The binder, an antibody Fv, covers a patch of helices, strands and loops on an HPr family phosphocarrier protein from Eubacteriales.

Target: MRTCKILLNTVTDVKEFVSLVSGCTYEVGLVSGRYSVNAKSIMGVFSLDLSKPVTLCAHFDDTDRLFAELRKFKVA

Starting design: VH: EVQLVESGGGLVQPGGSLRLSCEASEISLEFNIMNWVRQAPGKGLEWVSIIGLQGKILYADSVKGRFTISRDNSKNTMYLQMNSLRAEDTAVYYCARLIHDSEKLFWGQGTLVTVSS VL: QSVLTQPPSVSAAPGQKVTISCSGSSSNIGIAGVSWYQQLPGTAPKLLIYDYSKRPSGIPDRFSGSKSGTSATLGITGLQTGDEADYYCGTFDLSRKAVVFGGGTKLTVL

Predicted structure:
Amino acid sequence: MRTCKILLNTVTDVKEFVSLVSGCTYEVGLVSGRYSVNAKSIMGVFSLDLSKPVTLCAHFDDTDRLFAELRKFKVA
Amino acid sequence: EVQLVESGGGLVQPGGSLRLSCEASEISLEFNIMNWVRQAPGKGLEWVSIIGLQGKILYADSVKGRFTISRDNSKNTMYLQMNSLRAEDTAVYYCARLIHDSEKLFWGQGTLVTVSS
Amino acid sequence: QSVLTQPPSVSAAPGQKVTISCSGSSSNIGIAGVSWYQQLPGTAPKLLIYDYSKRPSGIPDRFSGSKSGTSATLGITGLQTGDEADYYCGTFDLSRKAVVFGGGTKLTVL
């Protein structure tokens, strides 16, 4: 499992992000505080407080391509 | 088995108010995305409002400013406060749990609201 | 006016096959999972298909779903008189920040 913090500021960010992770065959989750959602679900992602960074969790060993594509959303 | 039970429907005059309740069992409303959806007699489904995991609230344009969704986690109950009711608000109102991994809804049995003189 | 477009009615004989279309856009079907609901007369809607093509437990495999671009399709084979109902597609529209439904399709089994 690999993690990073991302910021999804806009509706366009959410759309692009969900499109990206929906191409993954493995599970991808987002965590914000006590809450965890399926990152492939637009409603799950949108239901979180996206005004602040959220933690992405990828449940696979070979995620280099995903994390490279996530760079535009990464925080820090 | 998860159950969603709506209550509080009834007959009300135009301009009146009514509060609907949706009590959930075997799930915690705090950790679920909850919806109100309505269906006017003989018509299709119309989404009304949603309350999300971290309290994000959205309303359909047709009810903004008149309806207020809320929840009380200690009672595991969601509410819809309906003010300034109009005849076009007449419908069966469903409480629905959105299972967020696939945008699917699990529905209660509904409660009828009739707005008529 | 429904955001998602469905035919108002379809019909077929018992044992036959029918398909019901649901046309949307890149802001809804193109990005958000589509669910299909069956509503028998006088009852609450019931989930048939979610995430375009998946069946919940208890739904027979004669119900199927698919996606092509910004459209979704419900397929029903081996029609039975008990399938006579209204069918709705539903999804989330990100641009409108709203759950959206099709106008419904009345299935008549003749």

All structures and binding effects described here are computed predictions, not laboratory measurements. Numbering is sequential along each chain, and residues without a heavy-chain or light-chain label are the target's. Each candidate is built on and compared with the baseline, the best design so far.

Problem: Heavy-chain Gly52 only grazes Ser47. Is the Gly52Leu candidate predicted to bind less or more avidly?

Solution: More avidly, and it becomes the baseline. The leucine rests against Phe46 and Ser47, probably filling space that glycine leaves empty.

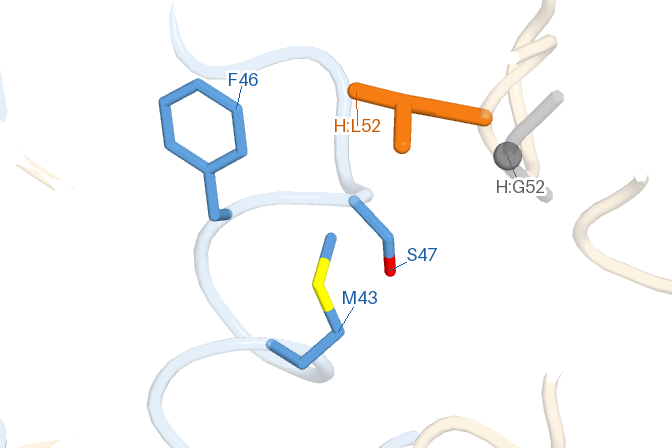
Heavy-chain Gly52Leu, with the old residue gray, the new one orange, and target Met43, Phe46 and Ser47 blue. These views use one predicted model apiece and draw its polar contacts as dashes; a bond that most other predictions lack is treated as absent in the text.

Problem: Heavy-chain Leu53 contacts Tyr35 and Ser47, heavy-chain Gln54 hydrogen-bonds to Ser32 and the Asp49 backbone, heavy-chain Leu58 meets Phe46, and heavy-chain Asp101 skims Asn38 and Ser41. What happens with Leu53Ser, Gln54Glu, Leu58Arg and Asp101Thr?

Solution: Predicted binding deteriorates sharply, so the baseline stays. No reliable pose emerges to show which substitution is responsible.

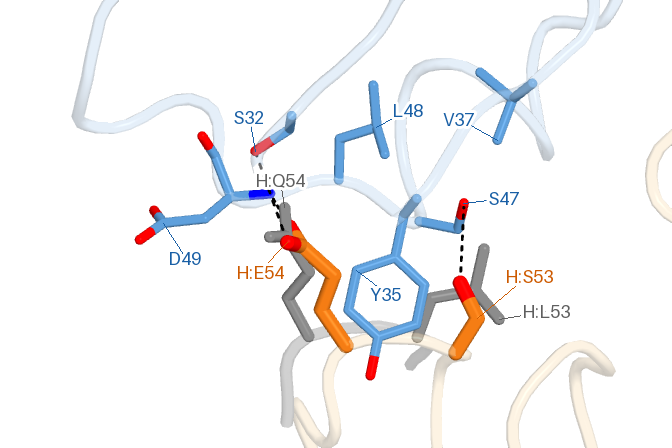
Heavy-chain Gln54Glu and Leu53Ser with target Ser32, Tyr35, Ser47 and Asp49.

Problem: Heavy-chain Gln54 bonds to Ser32, heavy-chain Glu103 bonds to Ser41 and touches Met43, and light-chain Ser26 grazes Lys15. Do Gln54Asp, Glu103Asn and Ser26Asn push predicted affinity up or down?

Solution: Down, and the baseline holds. The Ser32 and Ser41 bonds disappear, and the new aspartate sits near Asp49, which probably repels it.

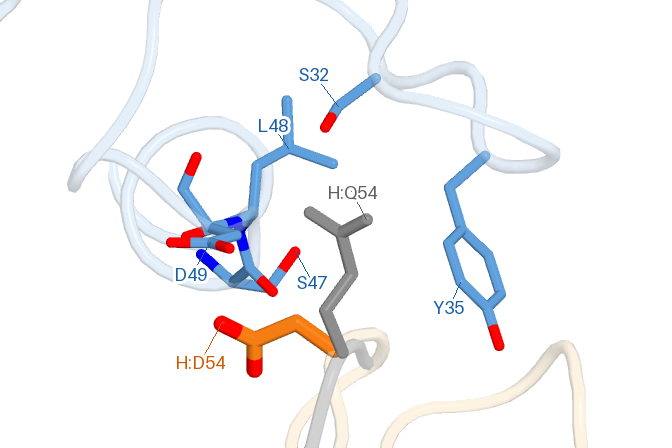
Heavy-chain Gln54Asp with target Ser32, Leu48 and Asp49.

Problem: Heavy-chain Leu53 lies against Tyr35 and Ser47, heavy-chain Leu98 meets Met43, and light-chain Ser26 grazes Lys15. Are Leu53Trp, Leu98Met and Ser26Arg likely to reinforce the interaction?

Solution: No, the modelled interaction is severely undermined, and the candidate is dropped. The tryptophan reaches Val37 but gives up Ser47, including a backbone hydrogen bond, while the arginine brings positive charge near Lys15. Either could hurt.

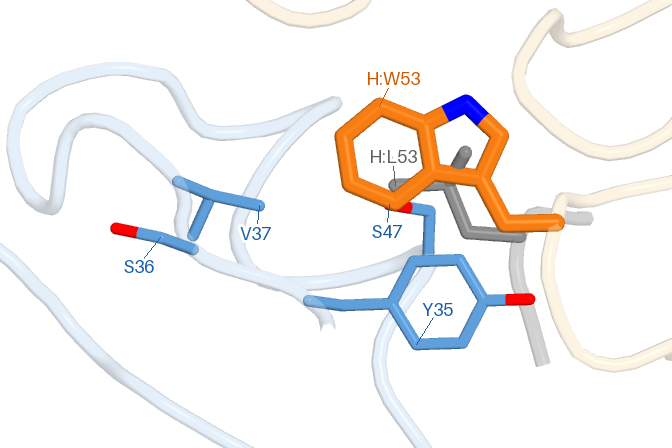
Heavy-chain Leu53Trp with target Tyr35, Val37 and Ser47.

Problem: Heavy-chain Ile57, Ile99 and Leu105 make no lasting target contact. Would Ile57Thr, Ile99Thr and Leu105Asp strengthen predicted binding?

Solution: Yes, and all three enter the baseline. Heavy-chain Thr99 brushes Met43 and heavy-chain Asp101 gains a bond to Ser41, but some packing elsewhere is lost. The contacts do not clearly explain the gain.

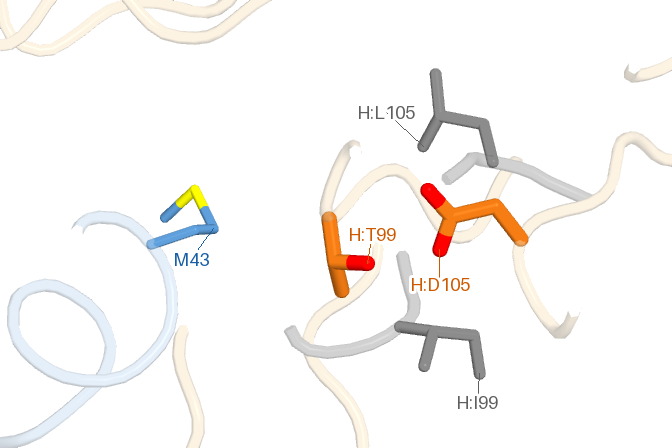
Heavy-chain Ile99Thr and Leu105Asp with target Met43, the old binder overlaid on the new pose.

Problem: Heavy-chain Phe31 rests on Tyr35, heavy-chain Leu52 on Phe46 and Ser47, and light-chain Lys97 on Phe46. Does a candidate with Phe31Glu, Leu52Ser and Lys97Phe hold on more tightly?

Solution: Seemingly not; its computed grip loosens greatly, and the baseline stays. The serine bonds to the Ser47 backbone and the phenylalanine adds Val11, but the glutamate leaves Tyr35 and the serine misses Phe46. Uncovering those rings probably outweighs the additions.

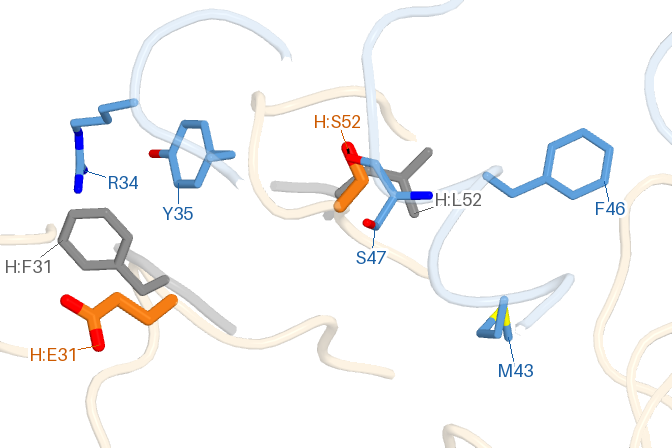
Heavy-chain Leu52Ser and Phe31Glu with target Tyr35, Phe46 and Ser47.

Problem: Heavy-chain Leu58 meets Phe46, heavy-chain Asp101 bonds to Ser41, heavy-chain Lys104 has no stable contact, and light-chain Ser95 skims Val11. With Leu58His, Asp101Ser, Lys104Phe and Ser95Trp, is predicted binding less or more avid?

Solution: More avid, and all four are carried forward. The histidine keeps Phe46, the serine and phenylalanine make no lasting contact, and the tryptophan spreads over Val11 and Lys15. That added coverage is a plausible cause, though it is not tested alone.

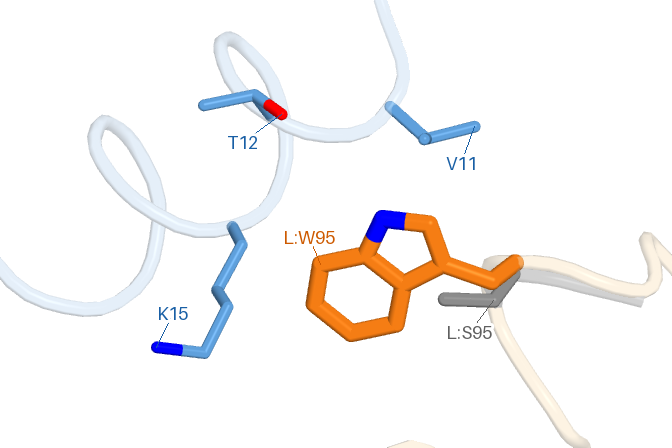
Light-chain Ser95Trp with target Val11, Thr12 and Lys15.

Problem: Heavy-chain Gln54 bonds to Ser32, heavy-chain His100 contacts Val37, Ser41 and Gly44, heavy-chain Ser102 brushes Met43, and light-chain Leu94 nestles among Val11, Lys15, Ile42 and Phe46. What happens with Gln54Arg, His100Tyr, Ser102Met and Leu94Ser?

Solution: Predicted binding deteriorates greatly, leaving the baseline unchanged. There is no dependable pose, perhaps because several well-fitted side chains change at once.

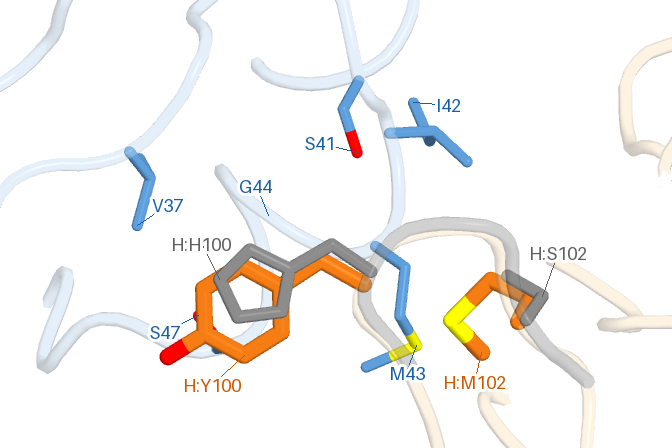
Heavy-chain His100Tyr and Ser102Met overlaid on the earlier pose, with target Val37, Ser41, Met43 and Gly44.

Problem: Heavy-chain Glu30 forms a salt bridge with Arg34, heavy-chain Phe31 meets Tyr35, heavy-chain Ile33 touches Met43 and Ser47, and light-chain Leu94 spans Val11, Lys15, Ile42 and Phe46. Do Glu30Asp, Phe31Leu, Ile33Thr and Leu94Tyr push computed affinity up or down?

Solution: Down, so none is kept. The salt bridge survives, but the leucine and threonine only graze the target, and the tyrosine misses Val11. Looser packing is the likely cost.

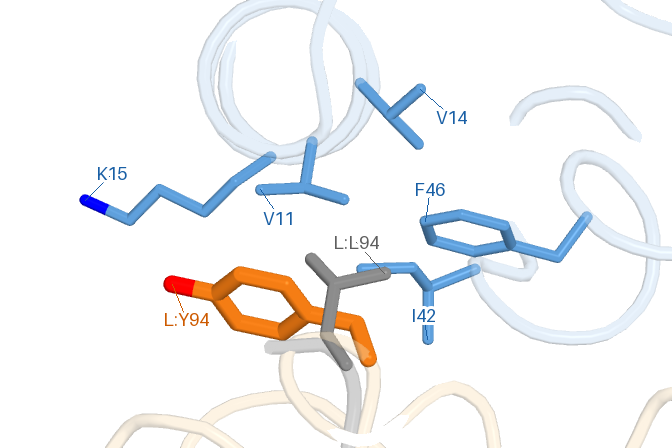
Light-chain Leu94Tyr with target Val11, Lys15, Ile42 and Phe46.

Problem: Heavy-chain His58 leans on Phe46. Is His58Ala likely to reinforce the interaction?

Solution: No, the predicted interaction is undermined, and histidine stays. Alanine appears too short to reach Phe46, which both leucine and histidine touch from here. Light-chain Leu94 also loses that ring.

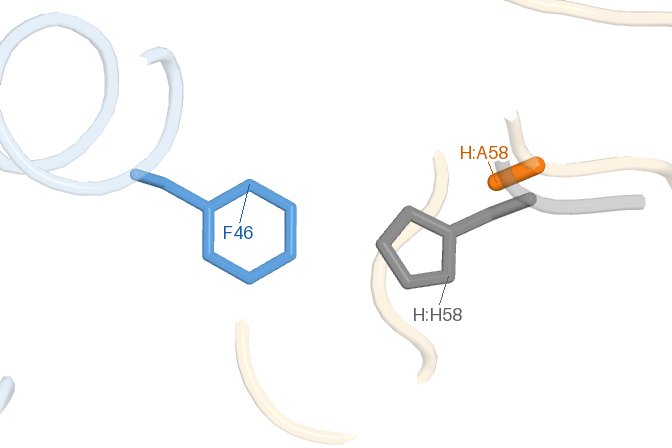
Heavy-chain His58Ala with target Phe46.

Problem: Heavy-chain Gln54 rests on Tyr35 and bonds to Ser32 and the Asp49 backbone. Would Gln54Asp alone strengthen binding?

Solution: No, predicted binding weakens greatly, and glutamine stays. Aspartate loses both bonds and the Tyr35 contact, while neighbouring backbone bonds also vanish. Its shorter reach and repulsion from Asp49 probably both contribute.

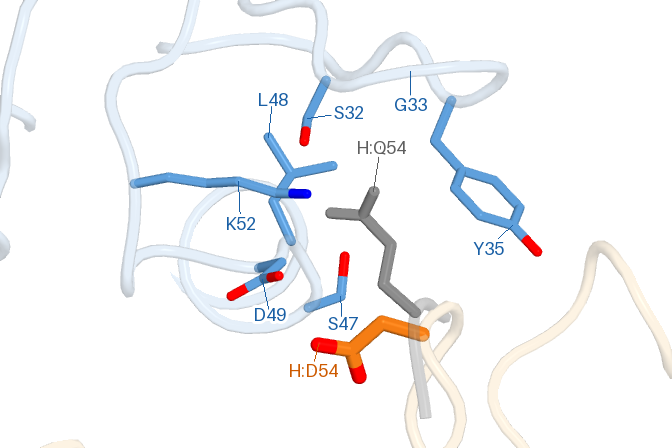
Heavy-chain Gln54Asp with target Ser32, Tyr35, Ser47 and Asp49.

Problem: Heavy-chain Gln54 bonds to Ser32 and Asp49, heavy-chain Leu98 meets Met43, heavy-chain Ser102 grazes it, and light-chain Ile31 touches Lys15. Do Gln54Met, Leu98Trp, Ser102Tyr and Ile31Tyr tighten the hold?

Solution: Seemingly not; the modelled grip is far looser, and the baseline stands. Both tyrosines add hydrogen bonds and packing, and the tryptophan keeps Met43. Methionine, however, lacks glutamine's bonds, a loss the additions may be unable to repay.

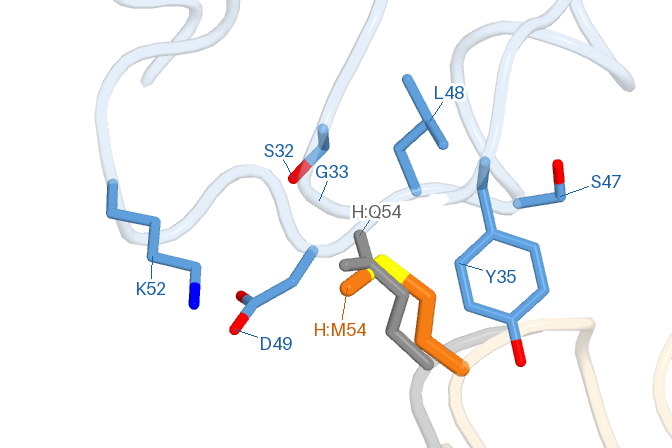
Heavy-chain Gln54Met with target Ser32, Tyr35, Leu48 and Asp49.

Problem: Light-chain Leu94 sits among Val11, Lys15, Ile42 and Phe46. With Leu94Ser alone, is the candidate expected to bind less or more avidly?

Solution: Far less avidly, so leucine remains. Serine keeps only Phe46, heavy-chain Leu52 and His58 lose that ring, and light-chain Trp95 loses Lys15. The leucine seems both to cover a hydrophobic patch and to steady the surrounding contacts.

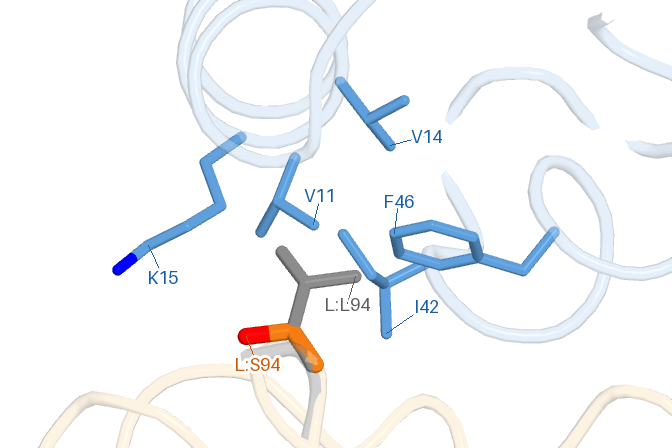
Light-chain Leu94Ser with target Val11, Lys15, Ile42 and Phe46.

Problem: Heavy-chain Lys56 has no lasting contact, heavy-chain Leu98 meets Met43, and light-chain Phe92 covers Met43 and Phe46. What happens with Lys56Arg, Leu98Phe and Phe92Leu?

Solution: Predicted binding deteriorates sharply, and the baseline stays. The packing partners persist and the arginine adds bonds to the Phe46 and Leu48 backbones, so the contacts leave this loss unexplained.

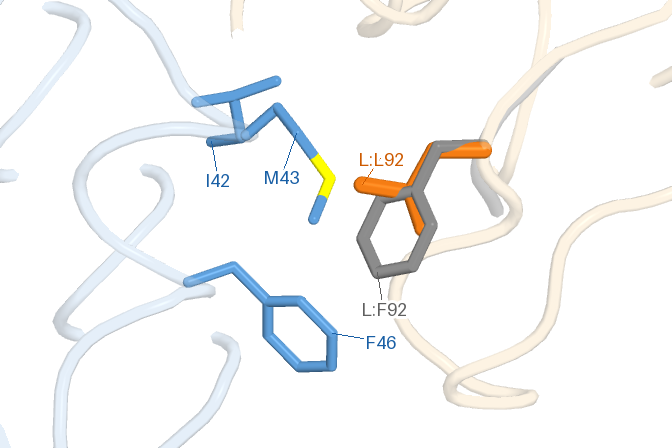
Light-chain Phe92Leu with target Ile42, Met43 and Phe46.

Problem: Heavy-chain Ile33 touches Met43 and Ser47, light-chain Ile31 meets Lys15, and light-chain Phe92 covers Met43 and Phe46. Do Ile33Phe, Ile31Leu and Phe92Tyr push predicted affinity up or down?

Solution: Far down, and none is kept. Both new light-chain residues reach Ile42, but the tyrosine leaves Phe46, and heavy-chain backbone bonds to Tyr35 and Ser47 disappear. Extra bulk may shift the binder's seating.

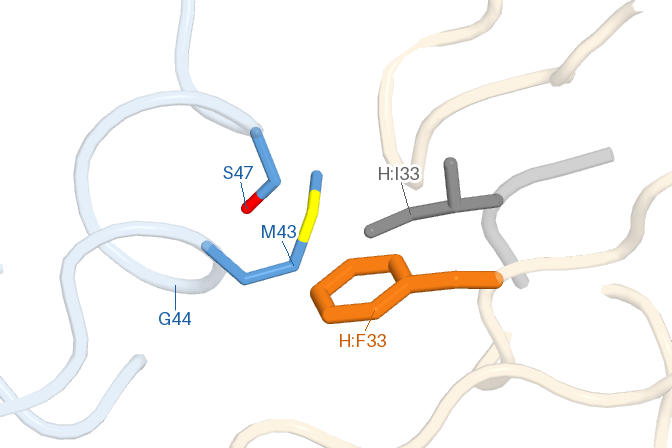
Heavy-chain Ile33Phe with target Met43, Gly44 and Ser47.

The best design carries heavy-chain Gly52Leu, Ile57Thr, Leu58His, Ile99Thr, Asp101Ser, Lys104Phe and Leu105Asp, plus light-chain Ser95Trp. It is predicted to bind far better than the start, with a confidently modelled interface.

Final design: VH: EVQLVESGGGLVQPGGSLRLSCEASEISLEFNIMNWVRQAPGKGLEWVSIILLQGKTHYADSVKGRFTISRDNSKNTMYLQMNSLRAEDTAVYYCARLTHSSEFDFWGQGTLVTVSS VL: QSVLTQPPSVSAAPGQKVTISCSGSSSNIGIAGVSWYQQLPGTAPKLLIYDYSKRPSGIPDRFSGSKSGTSATLGITGLQTGDEADYYCGTFDLWRKAVVFGGGTKLTVL

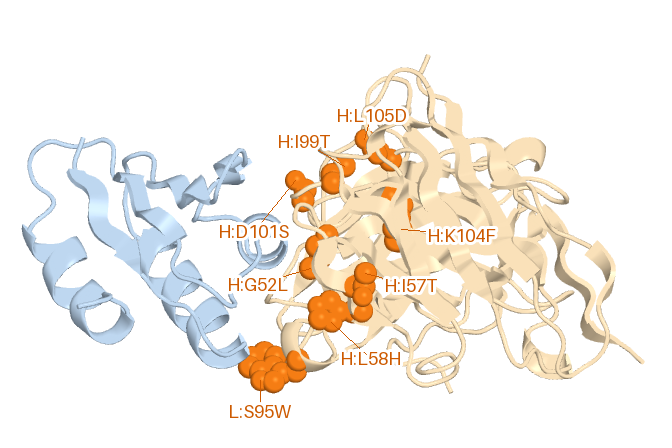
The final complex, with the target pale blue, the binder pale orange, and side chains that differ from the start as orange spheres.

The predictions favor close, largely hydrophobic packing around Met43 and Phe46. Leucine at heavy-chain 52 beats glycine, histidine at heavy-chain 58 beats alanine, and leucine at light-chain 94 far outdoes serine. Grouped substitutions suggest, less firmly, keeping heavy-chain Ile33 and Leu98 and light-chain Phe92 around Met43, with light-chain Trp95 over Val11 and Lys15.

At the polar edge, they favor a neutral hydrogen-bonding side chain, heavy-chain Gln54, that reaches Ser32 and the Asp49 backbone. Nearby, the best design retains heavy-chain Phe31 and Leu53 on Tyr35 and an acid at heavy-chain 30 facing Arg34. The predictions argue against negative charge beside Asp49, against shrinking the side chains that cover hydrophobic surface, and against assuming that bulkier residues or extra contacts mean a better fit.